The surface that this binder covered lay across several helices and loops of shikimate kinase from Desulfuromonas, and it mixed hydrophobic side chains with charged ones and exposed backbone. The binder was a helical miniprotein of 72 residues. Every structure here was a computational prediction, and every outcome came from evaluating that predicted interface rather than from measurement.

The target: MTYKKIYFVGFMGSGKSTVGKLLADALGMGFIDLDDEVVKRQQRSINAIFREEGEDVFRRYESELLKEFSVKEGLVFSTGGGIIGSERNWQIMNSCGVVVFLACSWPTVLARLEGSSERPLVNQNDLESLKALYESRQELYRRADVQIDVDELTPEEVVLEIKQKLAQG

The starting binder, our first parent sequence: SELEELERVEDPEDMLRFARKYLAFVLYHFDGDFIFELARRFNEVSVDDEEKVRELWEEFKEYFRAALRYRR

Computed backbone of the complex, before any changes:
């Protein structure tokens, strides 16, 4: 089965870019990280864009690229958080390709942040706010066509599961 | 204040400690893979690689200051 475009959505730390690159290679498709593409087009770092124009402008640049690339085929996208909050962006993704949600549990997000470090996250109020953000986003991500639970899977194992689920559909 | 705490950070061990203390705060305000990747690089860097720690620290400081400005 050949797809024109594949869009990855998911909370930060779910592996969208890593898995997206691997899947693109496996399917003979190109890979676009929308955040990286904004940086390339603007020839400014993310820090510089945020400092000079703010986060909302950065997110609009991401949405504009999503629209620009909608006429191309054979692309896998890693998308940012601002993409999922726009009904217009969902209309583009749903009409142009398949949306894949990389579902990463909250404990796994925390484990990926902590890694092997002996310096735990210590500010409980900030951690609770981040968890609330995580929880608030889950309903939006569930609009995706395919969900892959990535806990305890390597990126290669995730790619195999995606290929299996896309073949079923 | 958080700004006063930030200004007292001078060595790599304190830079790593400060960054981990405020990591969730910064992640909340920027909500993106790019800031999550910065967090991971802090987790991977050796305190003995002072040049790399300072490089990551300068990037982190800018996000931290921005988060304080837009906190409300």
């Amino acid at each position: 089965m050949t797809y024109k475009k594949i869009y990855f959505v998911g909370f930060m730390g779910s592996g969208k870019s890593t898995v997206g690159k691997l899947l693109a290679d496996a399917l003979g498709m190109g890979f676009i990280d929308l955040d990286d593409e904004v940086v390339k087009r603007q020839q400014r770092s993310i820090n510089a864009i945020f400092r000079e124009e703010g986060e909302d402008v950065f997110r609009r640049y991401e949405s504009e690229l999503l629209k620009e690339f909608s006429v191309k085929e054979g692309l896998v996208f890693s998308t940012g958080g601002g993409i999922i909050g726009s009904e217009r962006n969902w209309q583009i993704m749903n009409s142009c390709g398949v949306v894949v949600f990389l579902a990463c549990s909250w404990p796994t997000v925390l484990a990926r942040l902590e890694g092997s470090s002996e310096r735990p996250l210590v500010n409980q109020n900030d951690l609770e706010s981040l968890k609330a953000l995580y929880e608030s986003r889950q309903e939006l991500y569930r609009r995706a066509d395919v969900q892959i639970d990535v806990d305890e899977l390597t990126p290669e194992e995730v790619v195999l599961e995606i290929k299996q689920k896309l073949a079923q559909g | 204040s958080e700004l006063e705490e930030l200004e007292r950070v001078e060595d790599p061990e304190d830079m790593l400690r400060f960054a981990r203390k405020y990591l969730a705060f910064v992640l909340y305000h920027f909500d993106g893979d790019f800031i999550f990747e910065l967090a991971r690089r802090f987790n991977e860097v050796s305190v003995d690689d002072e040049e790399k720690v300072r490089e990551l620290w300068e990037e982190f400081k800018e996000y931290f200051r921005a988060a304080l400005r837009y906190r409300r």

The first mutant combined Tyr28→Phe, Phe36→Met and Tyr63→Met, and modeling suggested that it bound far more loosely than the parent sequence. These aromatic residues had touched separate target patches, around Leu130, Met12 and Ile46 respectively. No reliable pose emerged, so the loss could not be traced to any one change.

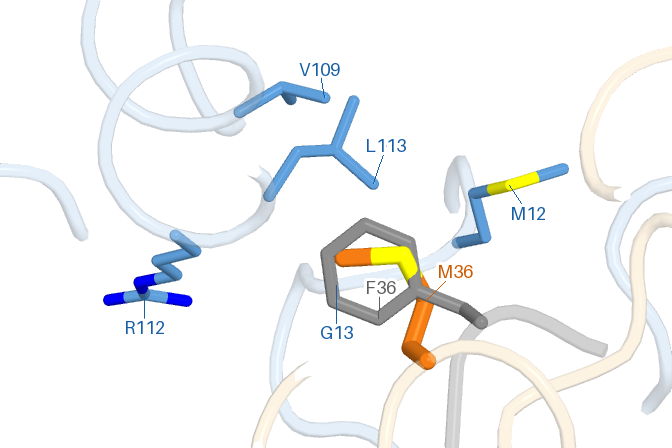
Phe36→Met near target Met12, Val109 and Leu113, with the old side chain gray, the new one orange and target residues blue. Throughout, dashed lines are the polar contacts of just the one model drawn; the text follows the consensus of the predictions, so the two can differ.

Arg20→Leu with Asp31→Ala left a weaker predicted binder. Arg20 had hydrogen-bonded to the target's Ser117 and Arg119 backbone, while Asp31 had formed a salt bridge with target Arg137. The nonpolar replacements could do neither, and new backbone hydrogen bonds elsewhere apparently did not compensate.

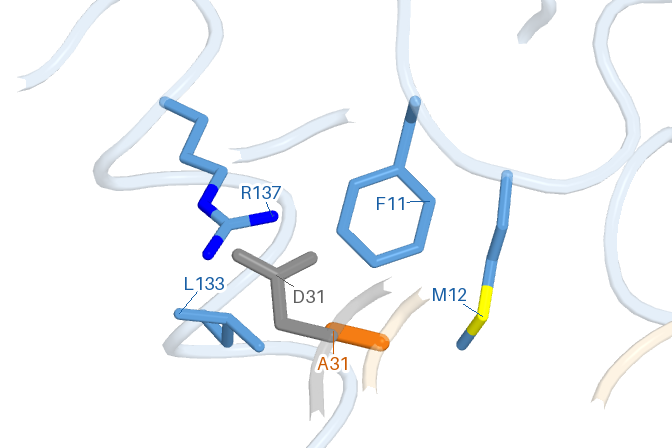
Asp31→Ala beside target Met12, Leu133 and Arg137.

With Leu16→Asp, Phe25→Lys and Phe36→Glu in place, predicted engagement was far worse than for the parent sequence. The complex could not be modeled with confidence. All three changes put charge where hydrophobic residues had been, which was plausibly costliest at position 36, against the target's Met12 and Leu113.

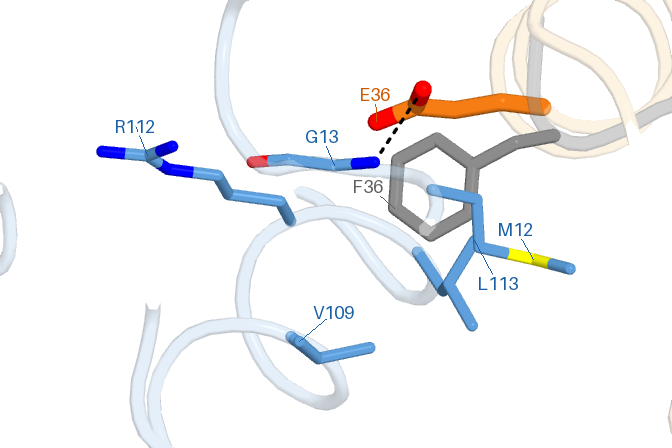
Phe36→Glu near target Met12, Arg112 and Leu113.

For Arg20→Val with Lys21→Leu, the computed outcome was a large loss. Both long, basic side chains had lain along a target loop, at Arg119 and Val122. Their shorter, greasy replacements may have suited it poorly, but there was no trustworthy pose to inspect.

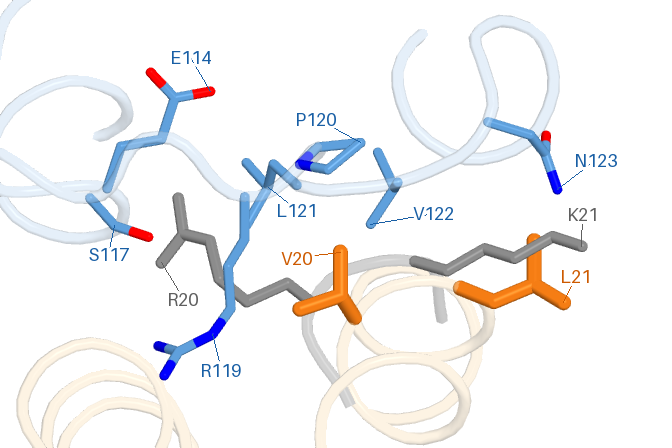
Arg20→Val and Lys21→Leu along the target loop from Ser117 to Asn123.

Carrying Tyr28→Ala and Asn43→Arg, the binder formed a weaker predicted interaction than the parent sequence. Arg43 gained hydrogen bonds to the target backbone at Leu113 and Glu114, which asparagine had only grazed. However, Ala28 could not reach target Leu133 as the ring had, and binder residues 20, 21 and 31 also lost contacts.

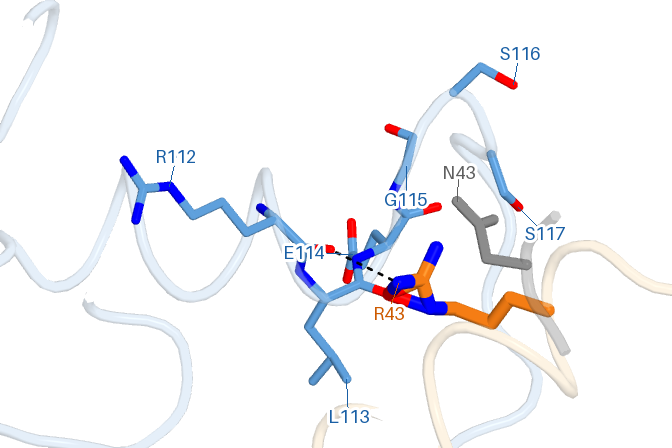
Asn43→Arg beside target Leu113 and Glu114.

The modeled complex suggested that Phe30→Val, Asp31→Gln and Phe36→Tyr loosened binding greatly. Val30 still touched target Phe50 but lost the backbone hydrogen bond to target Arg59, and Gln31 reduced the salt bridge with target Arg137 to a neutral hydrogen bond. Tyr36 bonded to the target's Val109 backbone but stopped packing against Arg112, and the binder's Asp33 let go of target Gly13.

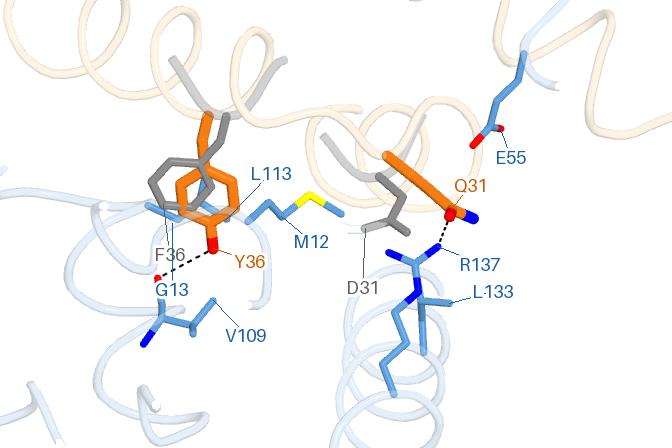
Phe36→Tyr and Asp31→Gln with target Met12, Val109, Leu113 and Arg137.

Phe36→Trp with Ala66→Thr made a stronger predicted binder, and this became the parent sequence. The larger ring kept the target's Met12, Gly13, Arg112 and Leu113 and added Val109. Where alanine had made no lasting contact, Thr66 hydrogen-bonded to target Asn47 and rested against Phe50 and Arg51. Either change could have supplied the gain.

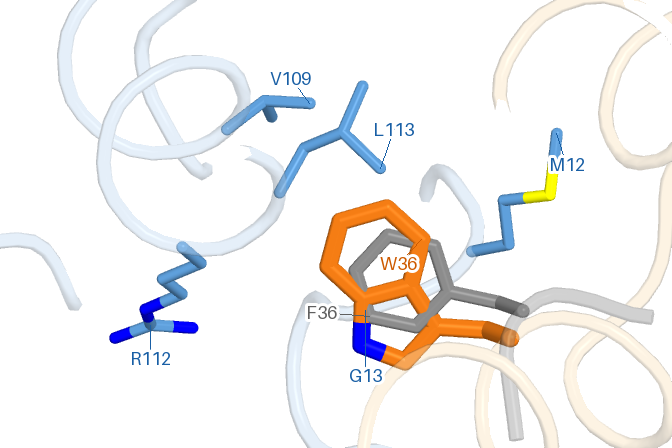
Phe36→Trp among target Met12, Gly13, Val109, Arg112 and Leu113.

With Gly32→Ser and Asp33→Tyr, the target was predicted to be engaged less well. Position 32 made little contact either way. The binder's Asp33, though, had paired with target Lys16 and hydrogen-bonded to the Gly13 backbone, and tyrosine did neither. That site normally holds nucleotide phosphates in such kinases, so it probably suited a small anion.

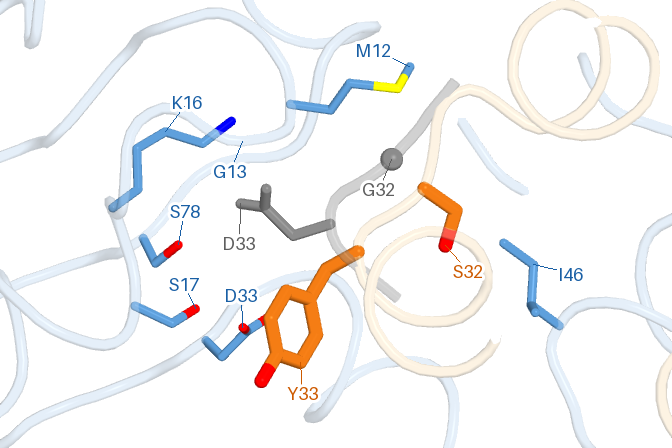
Asp33→Tyr and Gly32→Ser near target Gly13, Lys16 and Ser17.

The result of Ala24→Arg with Leu27→Lys was a steep drop in predicted engagement. No dependable pose was found. Ala24 had sat close against target Asp126, and Leu27 among target Met12, Leu113 and Leu130, so crowding and buried charge were both plausible causes.

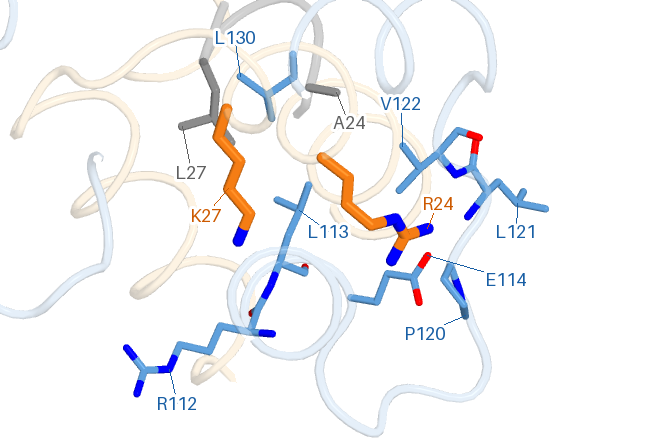
Ala24→Arg and Leu27→Lys, laid onto the earlier design's pose, near target Leu113, Leu121 and Leu130.

Bearing Phe25→Asn and Asp33→Ile, the binder was predicted to interact far more weakly than the parent sequence. The changes removed a ring from beside target Asp126 and, once more, the charged partner of target Lys16. The pose was too uncertain to reveal what replaced those contacts.

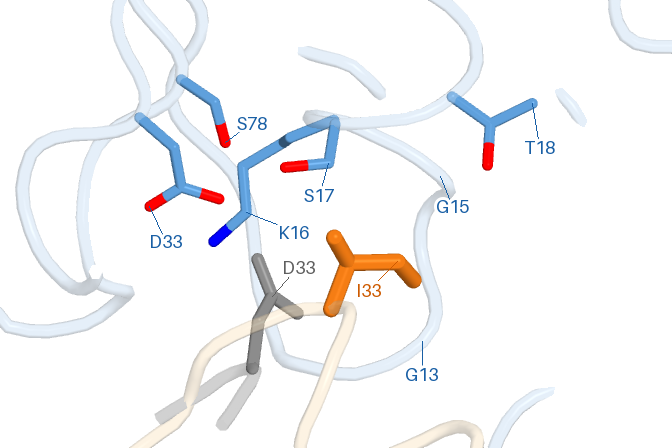
Asp33→Ile near target Gly13, Lys16 and Ser17.

Modeling indicated that Phe25→Gln, Leu27→Ile and Val47→Phe loosened binding sharply. Yet Gln25 added a hydrogen bond to target Asp126, Ile27 kept leucine's partners, and position 47 stayed off the interface. The binder's Asp31 slipped from target Leu133, but the contacts hardly explained so large a loss.

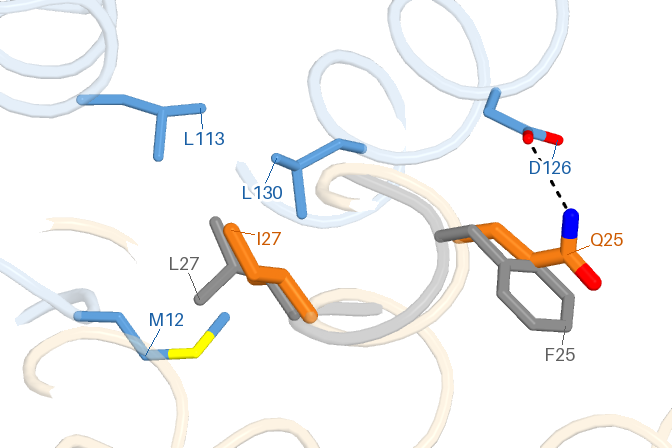
Leu27→Ile and Phe25→Gln with target Met12, Leu113, Asp126 and Leu130.

Trp36→Phe with Glu62→Asp left a roughly equal predicted binder, and the parent sequence was kept. Phenylalanine touched everything tryptophan had, including target Val109, while Asp62 gained a backbone hydrogen bond to target Asn47. Either ring seemed to serve, hinting that Thr66 had mattered in the earlier gain, although the change at 62 blurred the comparison.

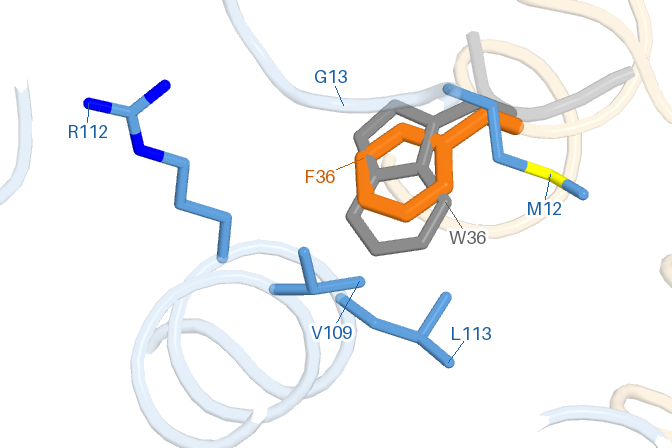
Trp36→Phe among target Met12, Val109, Arg112 and Leu113.

With Glu2→Arg and Tyr63→Phe, the target was engaged better in the prediction, and both changes were carried forward. Position 2, previously without a steady partner, now formed a salt bridge with target Asp126. Phe63 lay against target Asn47 just as tyrosine had, so the new charge pair was the likelier, though unproven, explanation.

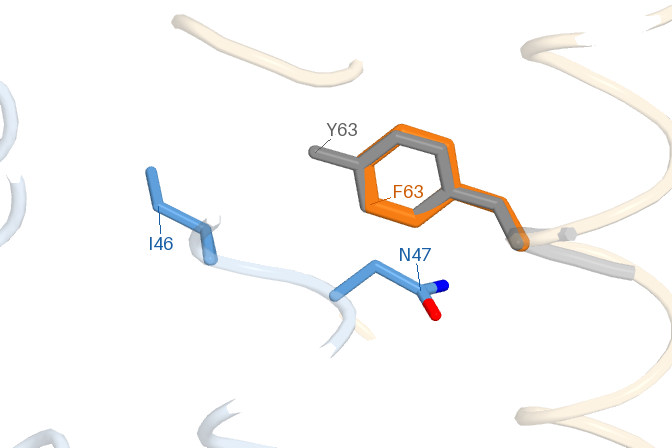
Tyr63→Phe beside target Ile46 and Asn47.

For Phe25→His, Glu62→Gln and Phe63→Ala, the predicted outcome was a loss. His25 still met target Asp126 and position 62 remained marginal, but Ala63 gave up most of the ring's contact with target Asn47. Binder hydrogen bonds to target Asn123 and Gly13 also disappeared, suggesting a wider shift in fit.

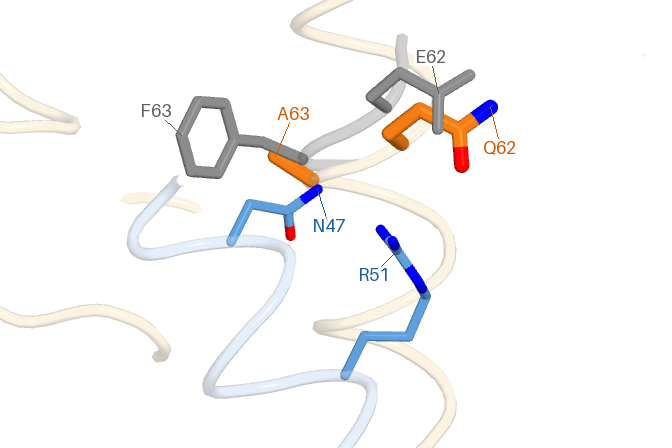
Glu62→Gln and Phe63→Ala near target Asn47 and Arg51.

Carrying Leu23→Gln, Ile35→Val and Glu44→Arg, the binder made a stronger predicted interaction and became the parent sequence. Gln23 largely withdrew from target Leu113, and Val35 gave up an already faint contact with target Met12. Arg44, unlike glutamate, hydrogen-bonded to the target backbone at Arg112 and Leu113. Carbonyls near a helix end suit arginine, which may have accounted for the gain.

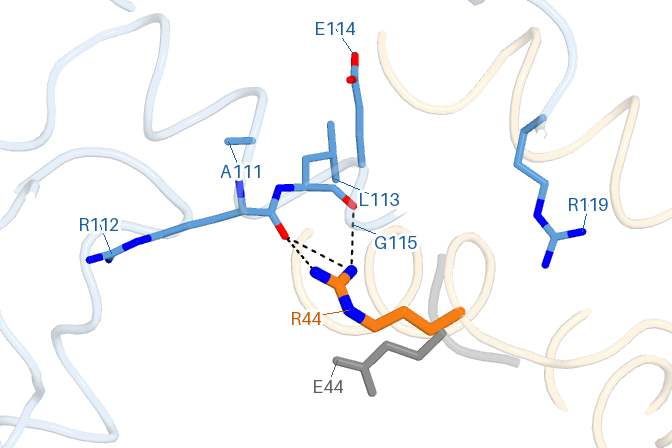
Glu44→Arg near target Arg112, Leu113 and Glu114.

The model suggested that Phe25→Ser, Asp31→Glu and Gly32→Ala weakened binding severely. It offered no convincing pose. Glutamate kept the charge that had paired with target Arg137, so its extra length, a stiffer binder loop without glycine, or the missing ring at 25 could each have been responsible.

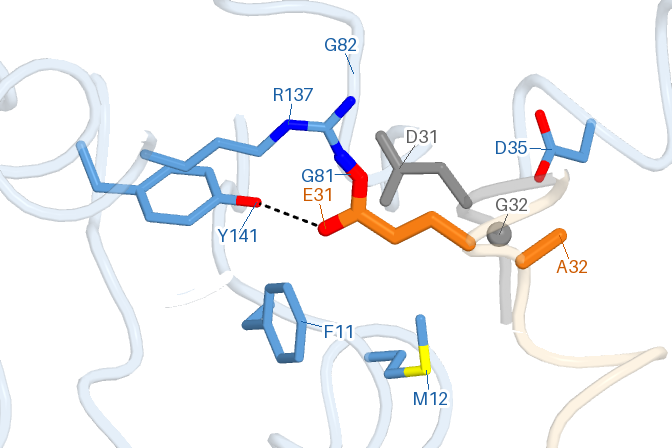
Asp31→Glu and Gly32→Ala near target Met12, Gly81 and Arg137.

Arg2→Ala with Leu27→Phe left a much weaker predicted binder. Alanine abandoned the salt bridge to target Asp126. Phe27 touched the same target residues as leucine, but the binder's Phe30 and Arg44 lost hydrogen bonds to target Arg59 and Arg112 respectively, as though the bulkier ring had disturbed the fit.

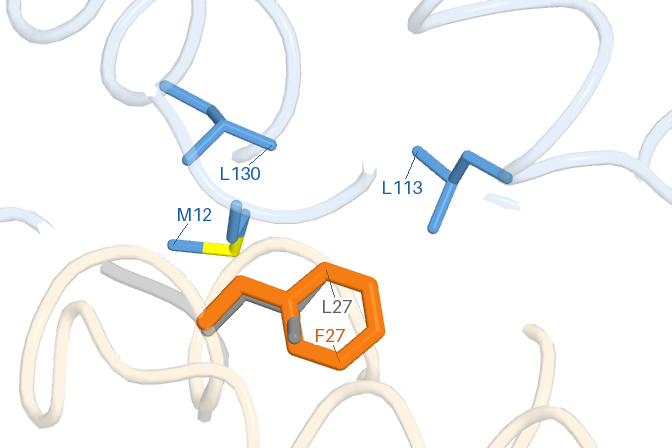
Leu27→Phe among target Met12, Leu113 and Leu130.

With Phe25→Asn and Glu62→Tyr, predicted engagement was worse than for the parent sequence. Asn25 stayed against target Asp126. Tyr62 settled onto target Asn47, which glutamate had only brushed, while the binder's Thr66 lost its hold on target Asn47, Phe50 and Arg51, perhaps displaced by the new ring.

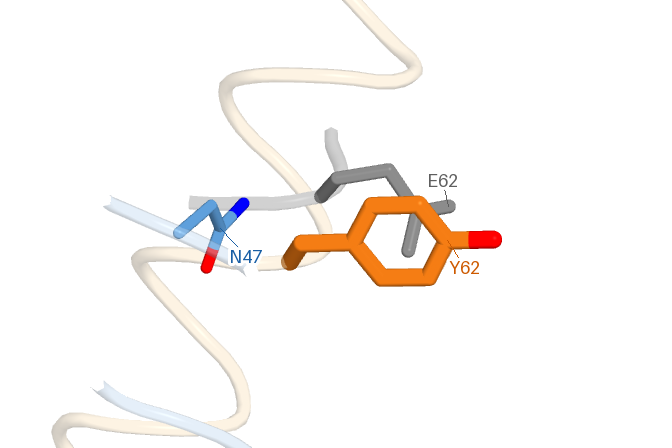
Glu62→Tyr beside target Asn47.

The best design was therefore the mutant that introduced Leu23→Gln, Ile35→Val and Glu44→Arg, on top of Phe36→Trp, Ala66→Thr, Glu2→Arg and Tyr63→Phe. Its interface was modeled confidently, and it was predicted to bind far better than the starting binder.

Its sequence: SRLEELERVEDPEDMLRFARKYQAFVLYHFDGDFVWELARRFNRVSVDDEEKVRELWEEFKEFFRTALRYRR

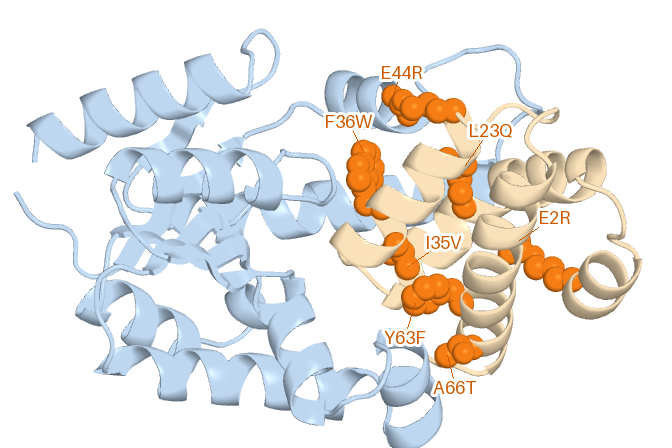
The whole final complex, with the target pale blue, the binder pale orange and side chains that differ from the start as orange spheres.

Changes always came in groups, so the lessons for single positions remained inferences. The predictions favored a hydrophobic center on the binder: leucine at 27 and tryptophan or phenylalanine at 36 against the target's Met12 and Leu113, with rings at 28 for target Leu130 and Leu133 and at 30 for target Phe50. Around that center they favored aspartates at 31 and 33, facing target Arg137 and Lys16, and arginines at 2, 20 and 44, reaching target Asp126 and the backbone at Arg119, Arg112 and Leu113. Near target Asn47, they favored a ring at 63 and a small hydrogen-bonding residue at 66.

The predictions went against mutants that put charge into the hydrophobic center, reshaped Leu27, or replaced either aspartate or Arg20. Every mutant lacking Phe25 also fared worse, even when its contact with target Asp126 survived. New contacts tended to pay off when the binder's established packing and charge pairs stayed largely in place.